Client: My target, a bacterial transcriptional activator domain-containing protein from Acidobacteriota, offers helices where greasy leucines and a valine lie among arginines and glutamates. How can a nanobody cover the grease while accommodating the charges?

The target: MVAAILRQVVGRESESQADNALVSAFRSQIVRALGEGRWRFADHFCDKLLAEEPRNLEAWLLKGHLAWRHFHDTQAALNCFQRVVILGGFESSNEYVARARNSLAQLLEQLS

The starting nanobody, numbered sequentially: EVQLVESGGGLVQAGGSLRLSCVASGITFKRGIMAWYRQPPGNERDWVATIDDVVTSYADSVKGRFTVSRDNAKNTLYLQMNSLEPEDTATYYCWDFMDDIWGQGTLVTVSS

Here is the predicted structure of the unmutated complex.
């Protein structure tokens, strides 16, 4: 709804500005939900963000941590962390990839 | 391992201002999600504000009076508190979502 309205108002040449505004709105909902401890809402808005930015490493990493620590869904957590590593490259120096590698290692050790 | 240390608390009269700091040590994400919480005497911990690299979000009770900010070069999270009220009296804690760690807290007392 917000995205459609913004795109109608802003026009074609400004679509990147409308997309940035939509992504910023979803990020705002995520950070508020995390602050309030509304873990399912945070996960929901991560999904909305990922619909707009499917390669967003932070959103995948957040979903992994939510699944692991709050939903206690080990398989979902593994899938999310693996997605970060796949999208970002295993040998990458990217901070999100490094965190995902560490979280994968910890989670796999926990399962052994 | 990341450790968080809050400072800047103290006694202040209603209407006054304080700036809290939370210094992170160890390896931290420069773009990570961090938050401020507060625990009024005899009450549960309440969310105050959350920041990531792009957005901020605030509890309704502090909007317009409090500002969260971050200086990544100093690994420091700030909370600027203006127009303080006696109801703002609490121990203030910083929180790092990705590592799920808390600081020790800093006491703010607002006298009428």
């Amino acid at each position: 709804m917000v995205a459609a309205i913004l795109r109608q108002v802003v026009g074609r040449e400004s679509e990147s500005q409308a997309d940035n505004a939509l992504v910023s709105a979803f990020r705002s909902q995520i950070v508020r939900a995390l602050g309030e401890g509304r873990w399912r809402f945070a996960d929901h808005f991560c999904d909305k963000l990922l619909a707009e930015e499917p390669r967003n490493l932070e959103a995948w990493l957040l979903k992994g941590h939510l699944a692991w620590r709050h939903f206690h869904d080990t398989q979902a957590a593994l899938n999310c962390f693996q997605r970060v590593v796949i999208l970002g490259g295993f040998e990458s120096s990217n901070e999100y990839v490094a965190r995902a590698r560490n979280s994968l290692a910890q989670l796999l050790e926990q399962l052994s | 391992e990341v450790q968080l240390v809050e400072s800047g608390g103290g006694l202040v009269q209603a209407g006054g201002s304080l700036r809290l700091s939370c210094v992170a040590s160890g390896i931290t994400f420069k773009r990570g999600i961090m938050a401020w919480y507060r625990q009024p005497p005899g009450n549960e911990r309440d969310w105050v504000a959350t920041i990531d690299d792009v957005v901020t979000s605030y509890a309704d009770s502090v909007k317009g009076r409090f500002t969260v900010s971050r200086d990544n070069a100093k690994n420091t999270l700030y909370l600027q508190m203006n127009s303080l009220e006696p109801e703002d009296t609490a121990t203030y804690y910083c929180w790092d979502f990705m590592d799920d760690i808390w600081g020790q807290g800093t006491l703010v007392t607002v006298s009428s």

Consultant: Take each mutant against the template, the best design so far. All structures and binding effects here are computed, not measured.

Client: Is the interaction likely to be reinforced by I33Y in the nanobody's CDR1?

Consultant: No, likely undermined. Isoleucine rests on the target's Leu34 and Leu62. Tyrosine also reaches Ile30, Val31 and Glu58, but its bulk may crowd this spot.

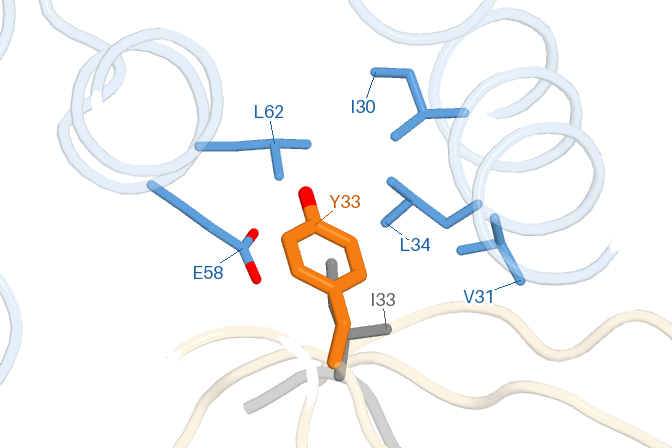
I33Y by the target's Leu34, Glu58 and Leu62, with the old side chain gray, the new orange and target residues blue. Throughout, dashed lines are the polar contacts of just the one model drawn; some don't hold up in repeat predictions, and the text doesn't count them.

Client: If S57E were made in CDR2, would binding suffer?

Consultant: No, predicted binding improves, making this the template. Serine merely touches the target's Arg32. Glutamate forms a salt bridge with it, hydrogen-bonds to Ser28 and meets Val31, so its polar reach probably helps.

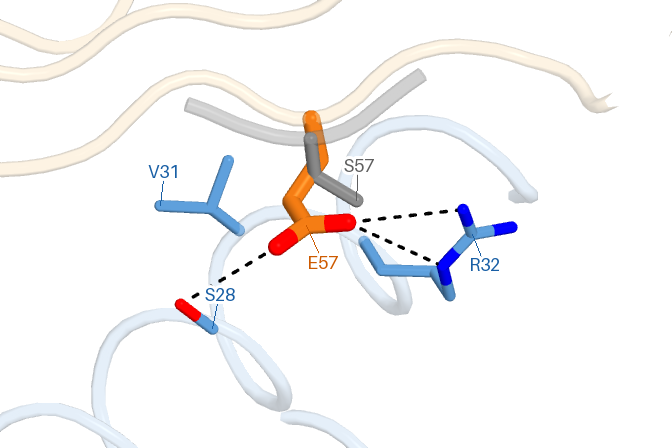
S57E with the target's Ser28, Val31 and Arg32.

Client: Tell me what E57M does to affinity.

Consultant: It lowers predicted affinity sharply. Methionine touches the same target residues but forms neither polar bond, and the binder's Tyr58 loses its backbone hydrogen bond to Arg32. That arginine apparently wants a polar partner.

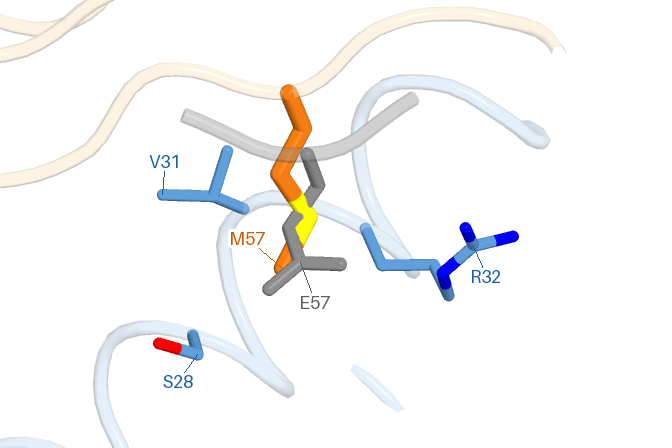
E57M with the target's Ser28, Val31 and Arg32.

Client: Is V55P likely to reinforce the interaction?

Consultant: No, likely left as is, so valine stays. Proline keeps this CDR2 position against the target's Arg27 and Val31 and adds Ser28, while two neighboring binder residues lose contacts.

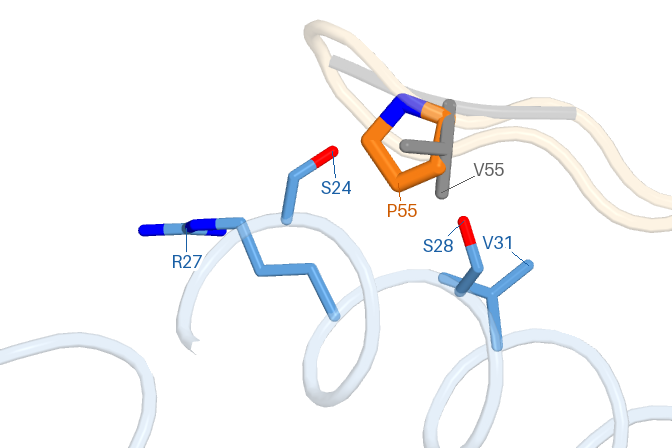
V55P with the target's Arg27, Ser28 and Val31.

Client: Would binding suffer with M98F in CDR3?

Consultant: No, it is predicted to improve, and this becomes the template. Phenylalanine keeps methionine's contacts with the target's Leu61, Leu62 and His65 and adds Arg99, though a backbone bond to Arg69 goes. Reaching Arg99 may be the benefit.

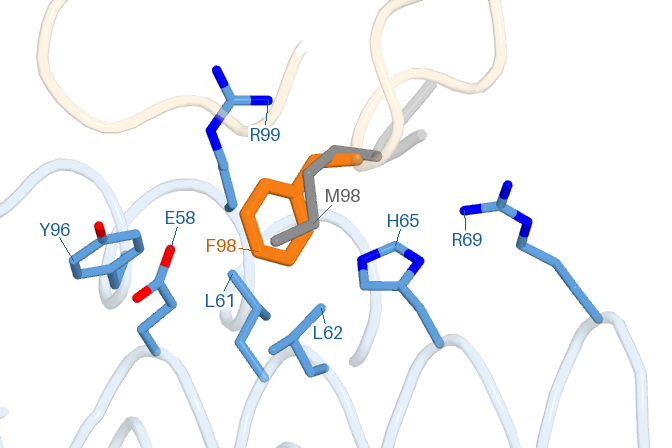
M98F with the target's Leu61, Leu62, His65 and Arg99.

Client: What does D100E do to affinity?

Consultant: It leaves predicted affinity about unchanged, so aspartate stays. The longer CDR3 acid exchanges a salt bridge with the target's Arg69 for hydrogen bonds to His65 and His70, seemingly an even trade.

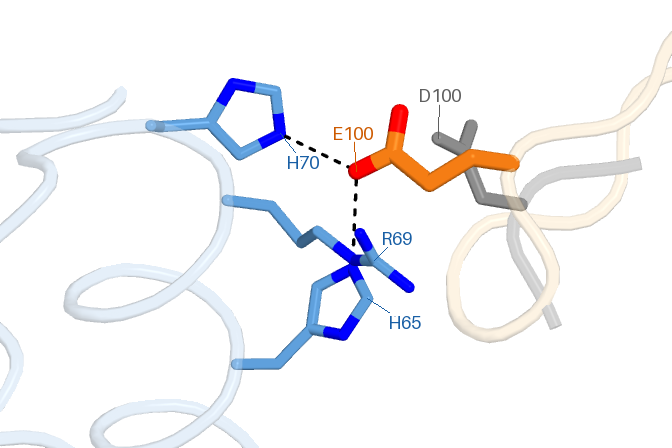
D100E with the target's His65, Arg69 and His70.

Client: Is the interaction likely to be reinforced by F29T?

Consultant: No, likely left as is, and the template stands. Here neither side chain at this CDR1 position makes lasting contact with the target.

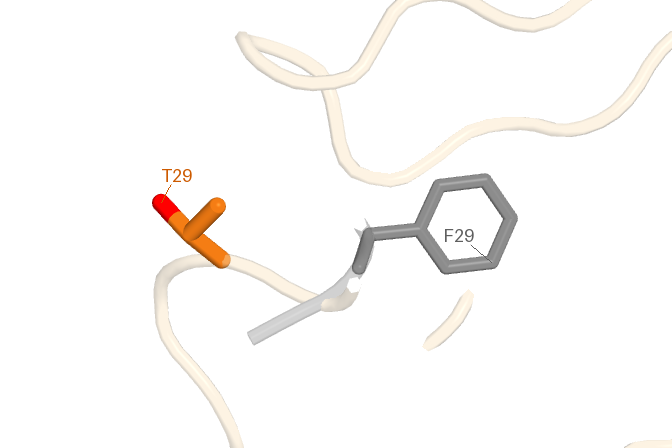
F29T, with the old binder laid onto the new pose and no target residue near enough to draw.

Client: If G32S were made, would binding suffer?

Consultant: No, it should hold steady in the prediction, so glycine stays. Glycine has no lasting contact, and serine only grazes the target's Arg99. Elsewhere CDR1 gains a backbone bond to Arg99 and loses one to Tyr96.

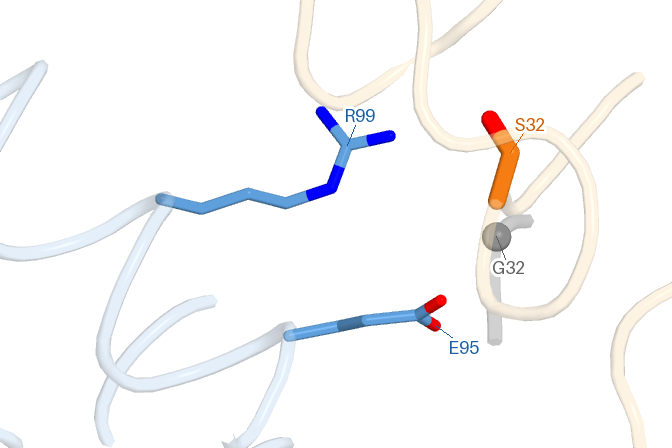
G32S with the target's Glu95 and Arg99.

Client: Tell me what D52N, V54I, E57L and F98Q together do to affinity.

Consultant: They lower predicted affinity drastically, leaving no reliable binding geometry. They remove the acids paired with the target's Arg27 and Arg32 and the ring against Leu61 and Leu62, but no single substitution can be blamed.

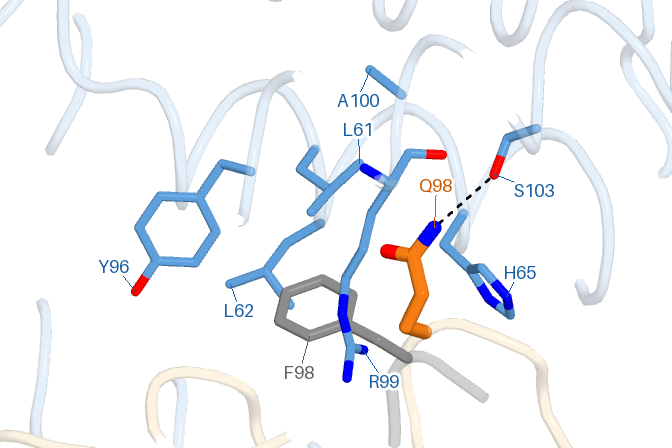
F98Q with the target's Leu61, Leu62, His65 and Arg99.

Client: Is F97D likely to reinforce the interaction?

Consultant: No, likely undermined severely, with no dependable placement on the target. This CDR3 phenylalanine lies against the target's Leu34, Leu62, His65 and Arg69. A short, charged side chain is presumably costly to bury among those leucines.

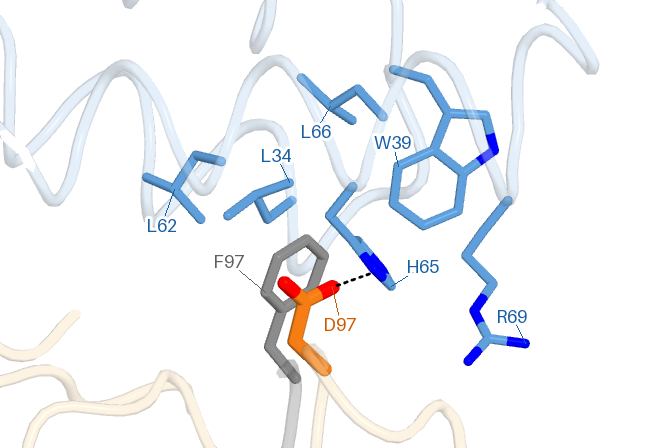
F97D with the target's Leu34, Leu62, His65 and Arg69.

Client: If F29T, I33V, D52L and V54D were combined, would binding suffer?

Consultant: No, predicted binding improves, giving a new template. The binder's Leu52 replaces an acid uncomfortably near the target's Glu58, resting on that residue and Val31, while the binder's Asp54 takes over the salt bridge to Arg27. Its Thr29 now meets the target's Glu95, Tyr96 and Arg99, and its Val33 keeps Leu34 but lets go of Leu62. Relocating the acid plausibly helps, though the credit belongs to the group.

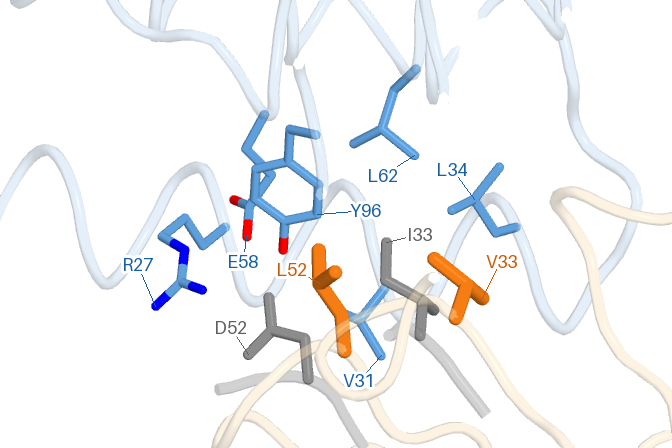
D52L and I33V with the target's Arg27, Val31, Leu34 and Glu58.

Client: What do V33L, D54Y, Y58S and F98V together do to affinity?

Consultant: They lower predicted affinity. The binder's Tyr54 offers the target's Arg27 a hydrogen bond instead of a salt bridge, and its Val98 falls short of Leu61 and Leu62. Positions 33 and 58 keep their contacts, but the binder's Thr29 disengages. Any of the substitutions could contribute.

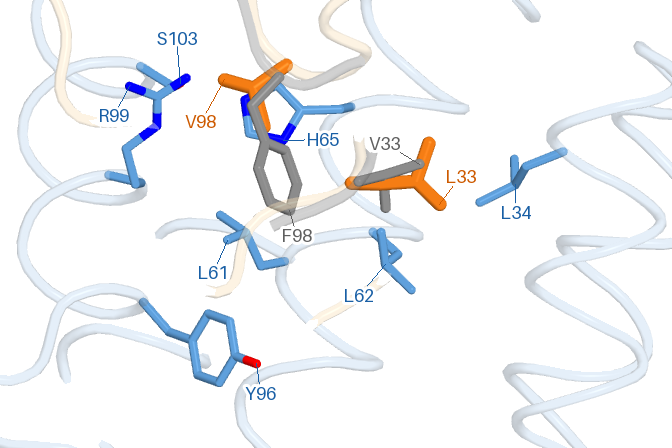
F98V and V33L with the target's Leu34, Leu61, Leu62 and His65.

Client: Is the interaction likely to be reinforced by L52I?

Consultant: No, likely undermined. Both isomers touch the target's Val31 and Glu58, but the binder's Val33 loses Leu34 and its Asp53 loses a salt bridge to Arg27. Branching nearer the backbone may displace those neighbors.

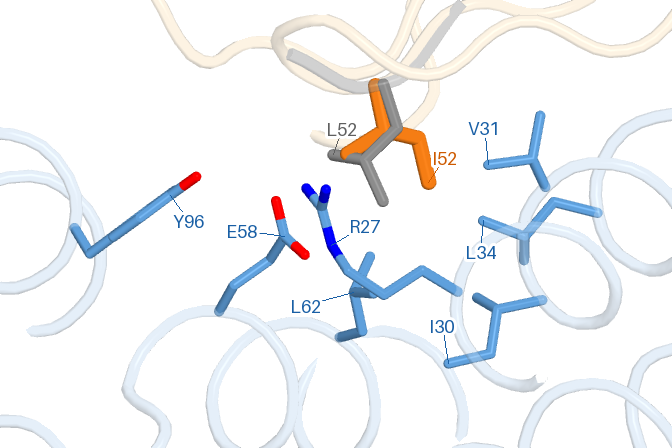
L52I with the target's Arg27, Val31, Leu34 and Glu58.

Client: Would binding suffer with E57Q?

Consultant: No, it is predicted to hold steady, and glutamate stays. Glutamine replaces the salt bridge to the target's Arg32 with a hydrogen bond. Given methionine's result, a long polar side chain seems to matter more than charge.

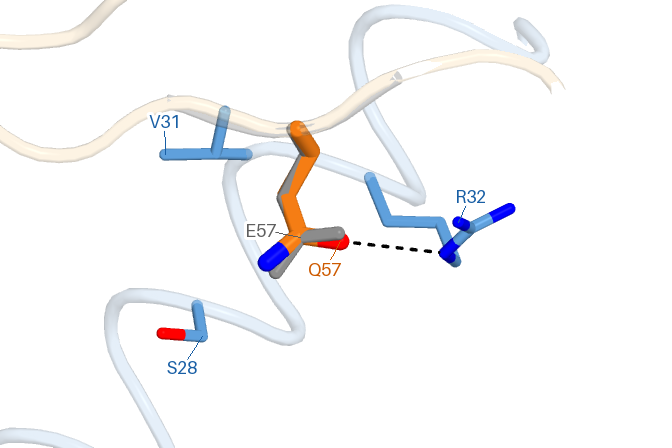
E57Q with the target's Ser28, Val31 and Arg32.

Client: Tell me what T56H does to affinity.

Consultant: It leaves predicted affinity about the same, so threonine stays. Threonine only brushes the target's Val31 from CDR2, and histidine finds no lasting partner.

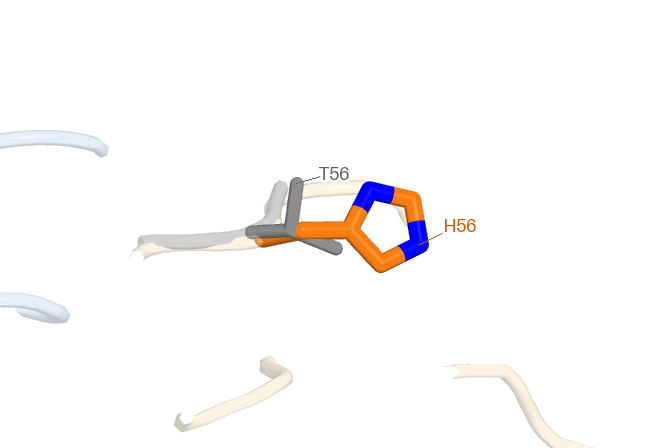
T56H, with no target residue near enough to draw.

Client: Is V33G likely to reinforce the interaction?

Consultant: No, likely undermined. Glycine gives up the target's Leu34, and the binder's Thr29 loses its contacts too. Since tyrosine also fares worse here, a modest aliphatic side chain seems to fit best.

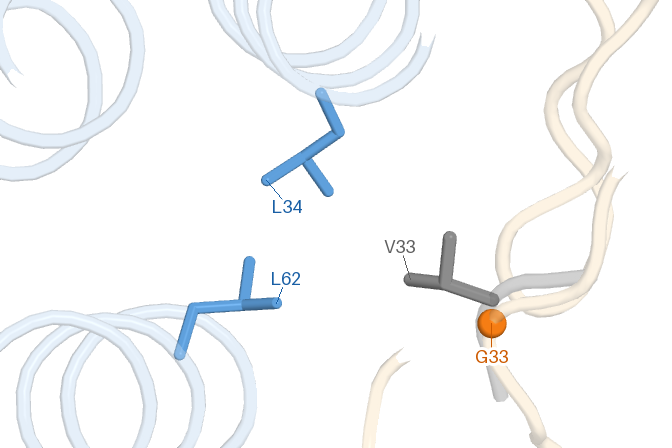
V33G with the target's Leu34 and Leu62.

Client: If F97Y were made, would binding suffer?

Consultant: No, predicted binding holds steady, so phenylalanine stays. Tyrosine keeps the target's Leu62 and His65, trades Leu34 and Leu66 for Trp39 and Arg69, and hydrogen-bonds to His70. Either aromatic ring appears to serve.

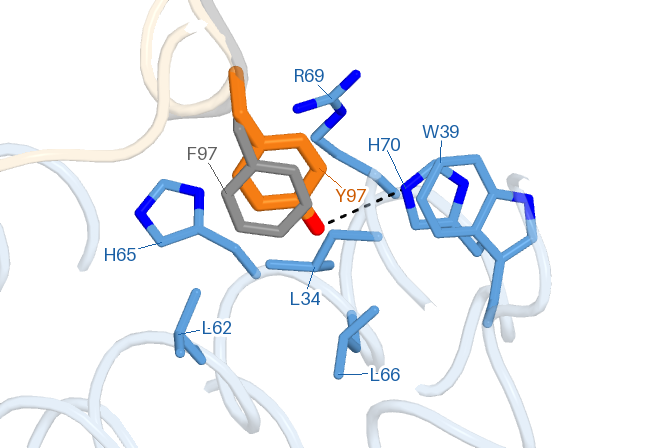
F97Y with the target's Trp39, Leu62, His65, Arg69 and His70.

Client: What does V55I do to affinity?

Consultant: It leaves predicted affinity essentially unchanged, and valine stays. Both touch the target's Arg27, Ser28 and Val31, so the extra carbon finds no new partner.

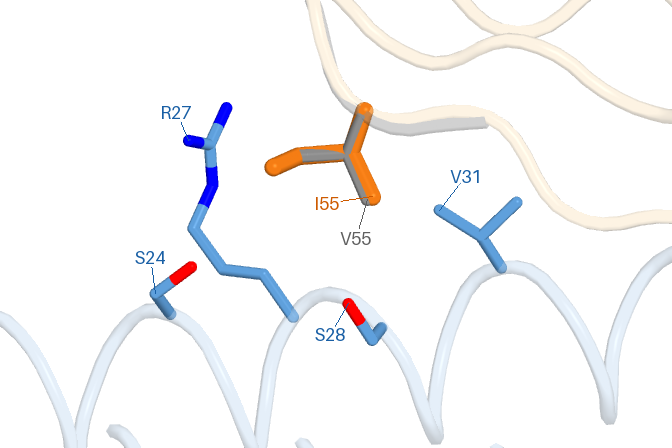
V55I with the target's Arg27, Ser28 and Val31.

Client: Is the interaction likely to be reinforced by F98D?

Consultant: No, likely left as is, so phenylalanine stays. Aspartate abandons the target's Leu61 and Leu62 but hydrogen-bonds to His65 and forms a salt bridge with Arg99. Those polar bonds may repay the lost hydrophobic contact.

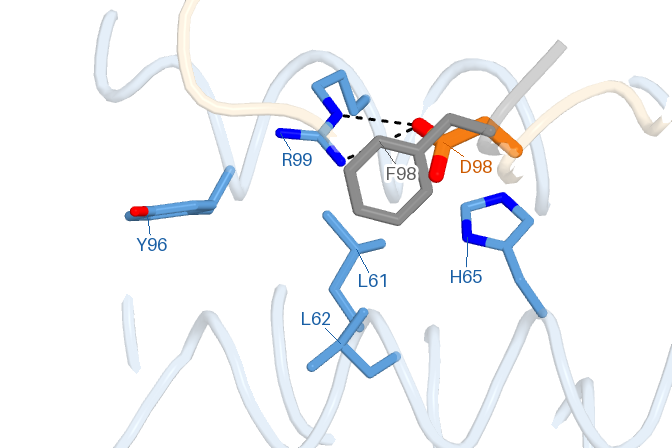
F98D with the target's Leu61, Leu62, His65 and Arg99.

Client: Which design is best overall?

Consultant: The one carrying F29T, I33V, D52L, V54D, S57E and M98F. It is predicted to bind far better than the start, with a confidently modelled interface.

Its sequence: EVQLVESGGGLVQAGGSLRLSCVASGITTKRGVMAWYRQPPGNERDWVATILDDVTEYADSVKGRFTVSRDNAKNTLYLQMNSLEPEDTATYYCWDFFDDIWGQGTLVTVSS

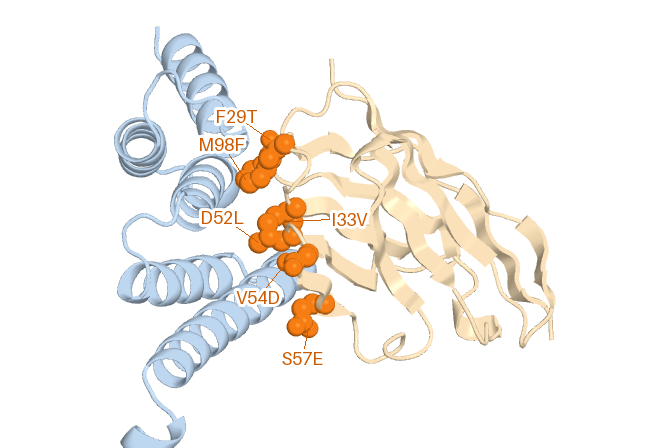
The whole final complex, target pale blue and binder pale orange, with side chains that differ from the start as orange spheres.

Client: So what does this target want from a binder?

Consultant: The predictions favor a hydrophobic center with polar partners for the surrounding arginines. Binder position 97 needs an aromatic ring against the target's Leu62 and His65. Position 98 accepts phenylalanine or aspartate, both reaching the target's Arg99. Position 57 wants glutamate or glutamine for the target's Arg32, and position 33 a modest aliphatic residue on Leu34.

Leucine at 52, aspartate at 54 for the target's Arg27, and threonine at 29 are favored too, though they arrive as a group. The framework's Tyr37 and Trp47 add contacts around the target's Gly35, but go untested. Binder positions 32, 55, 56 and 100 tolerate the substitutions tried.

The predictions argue against aspartate at 97, methionine at 57, isoleucine at 52, and tyrosine or glycine at 33.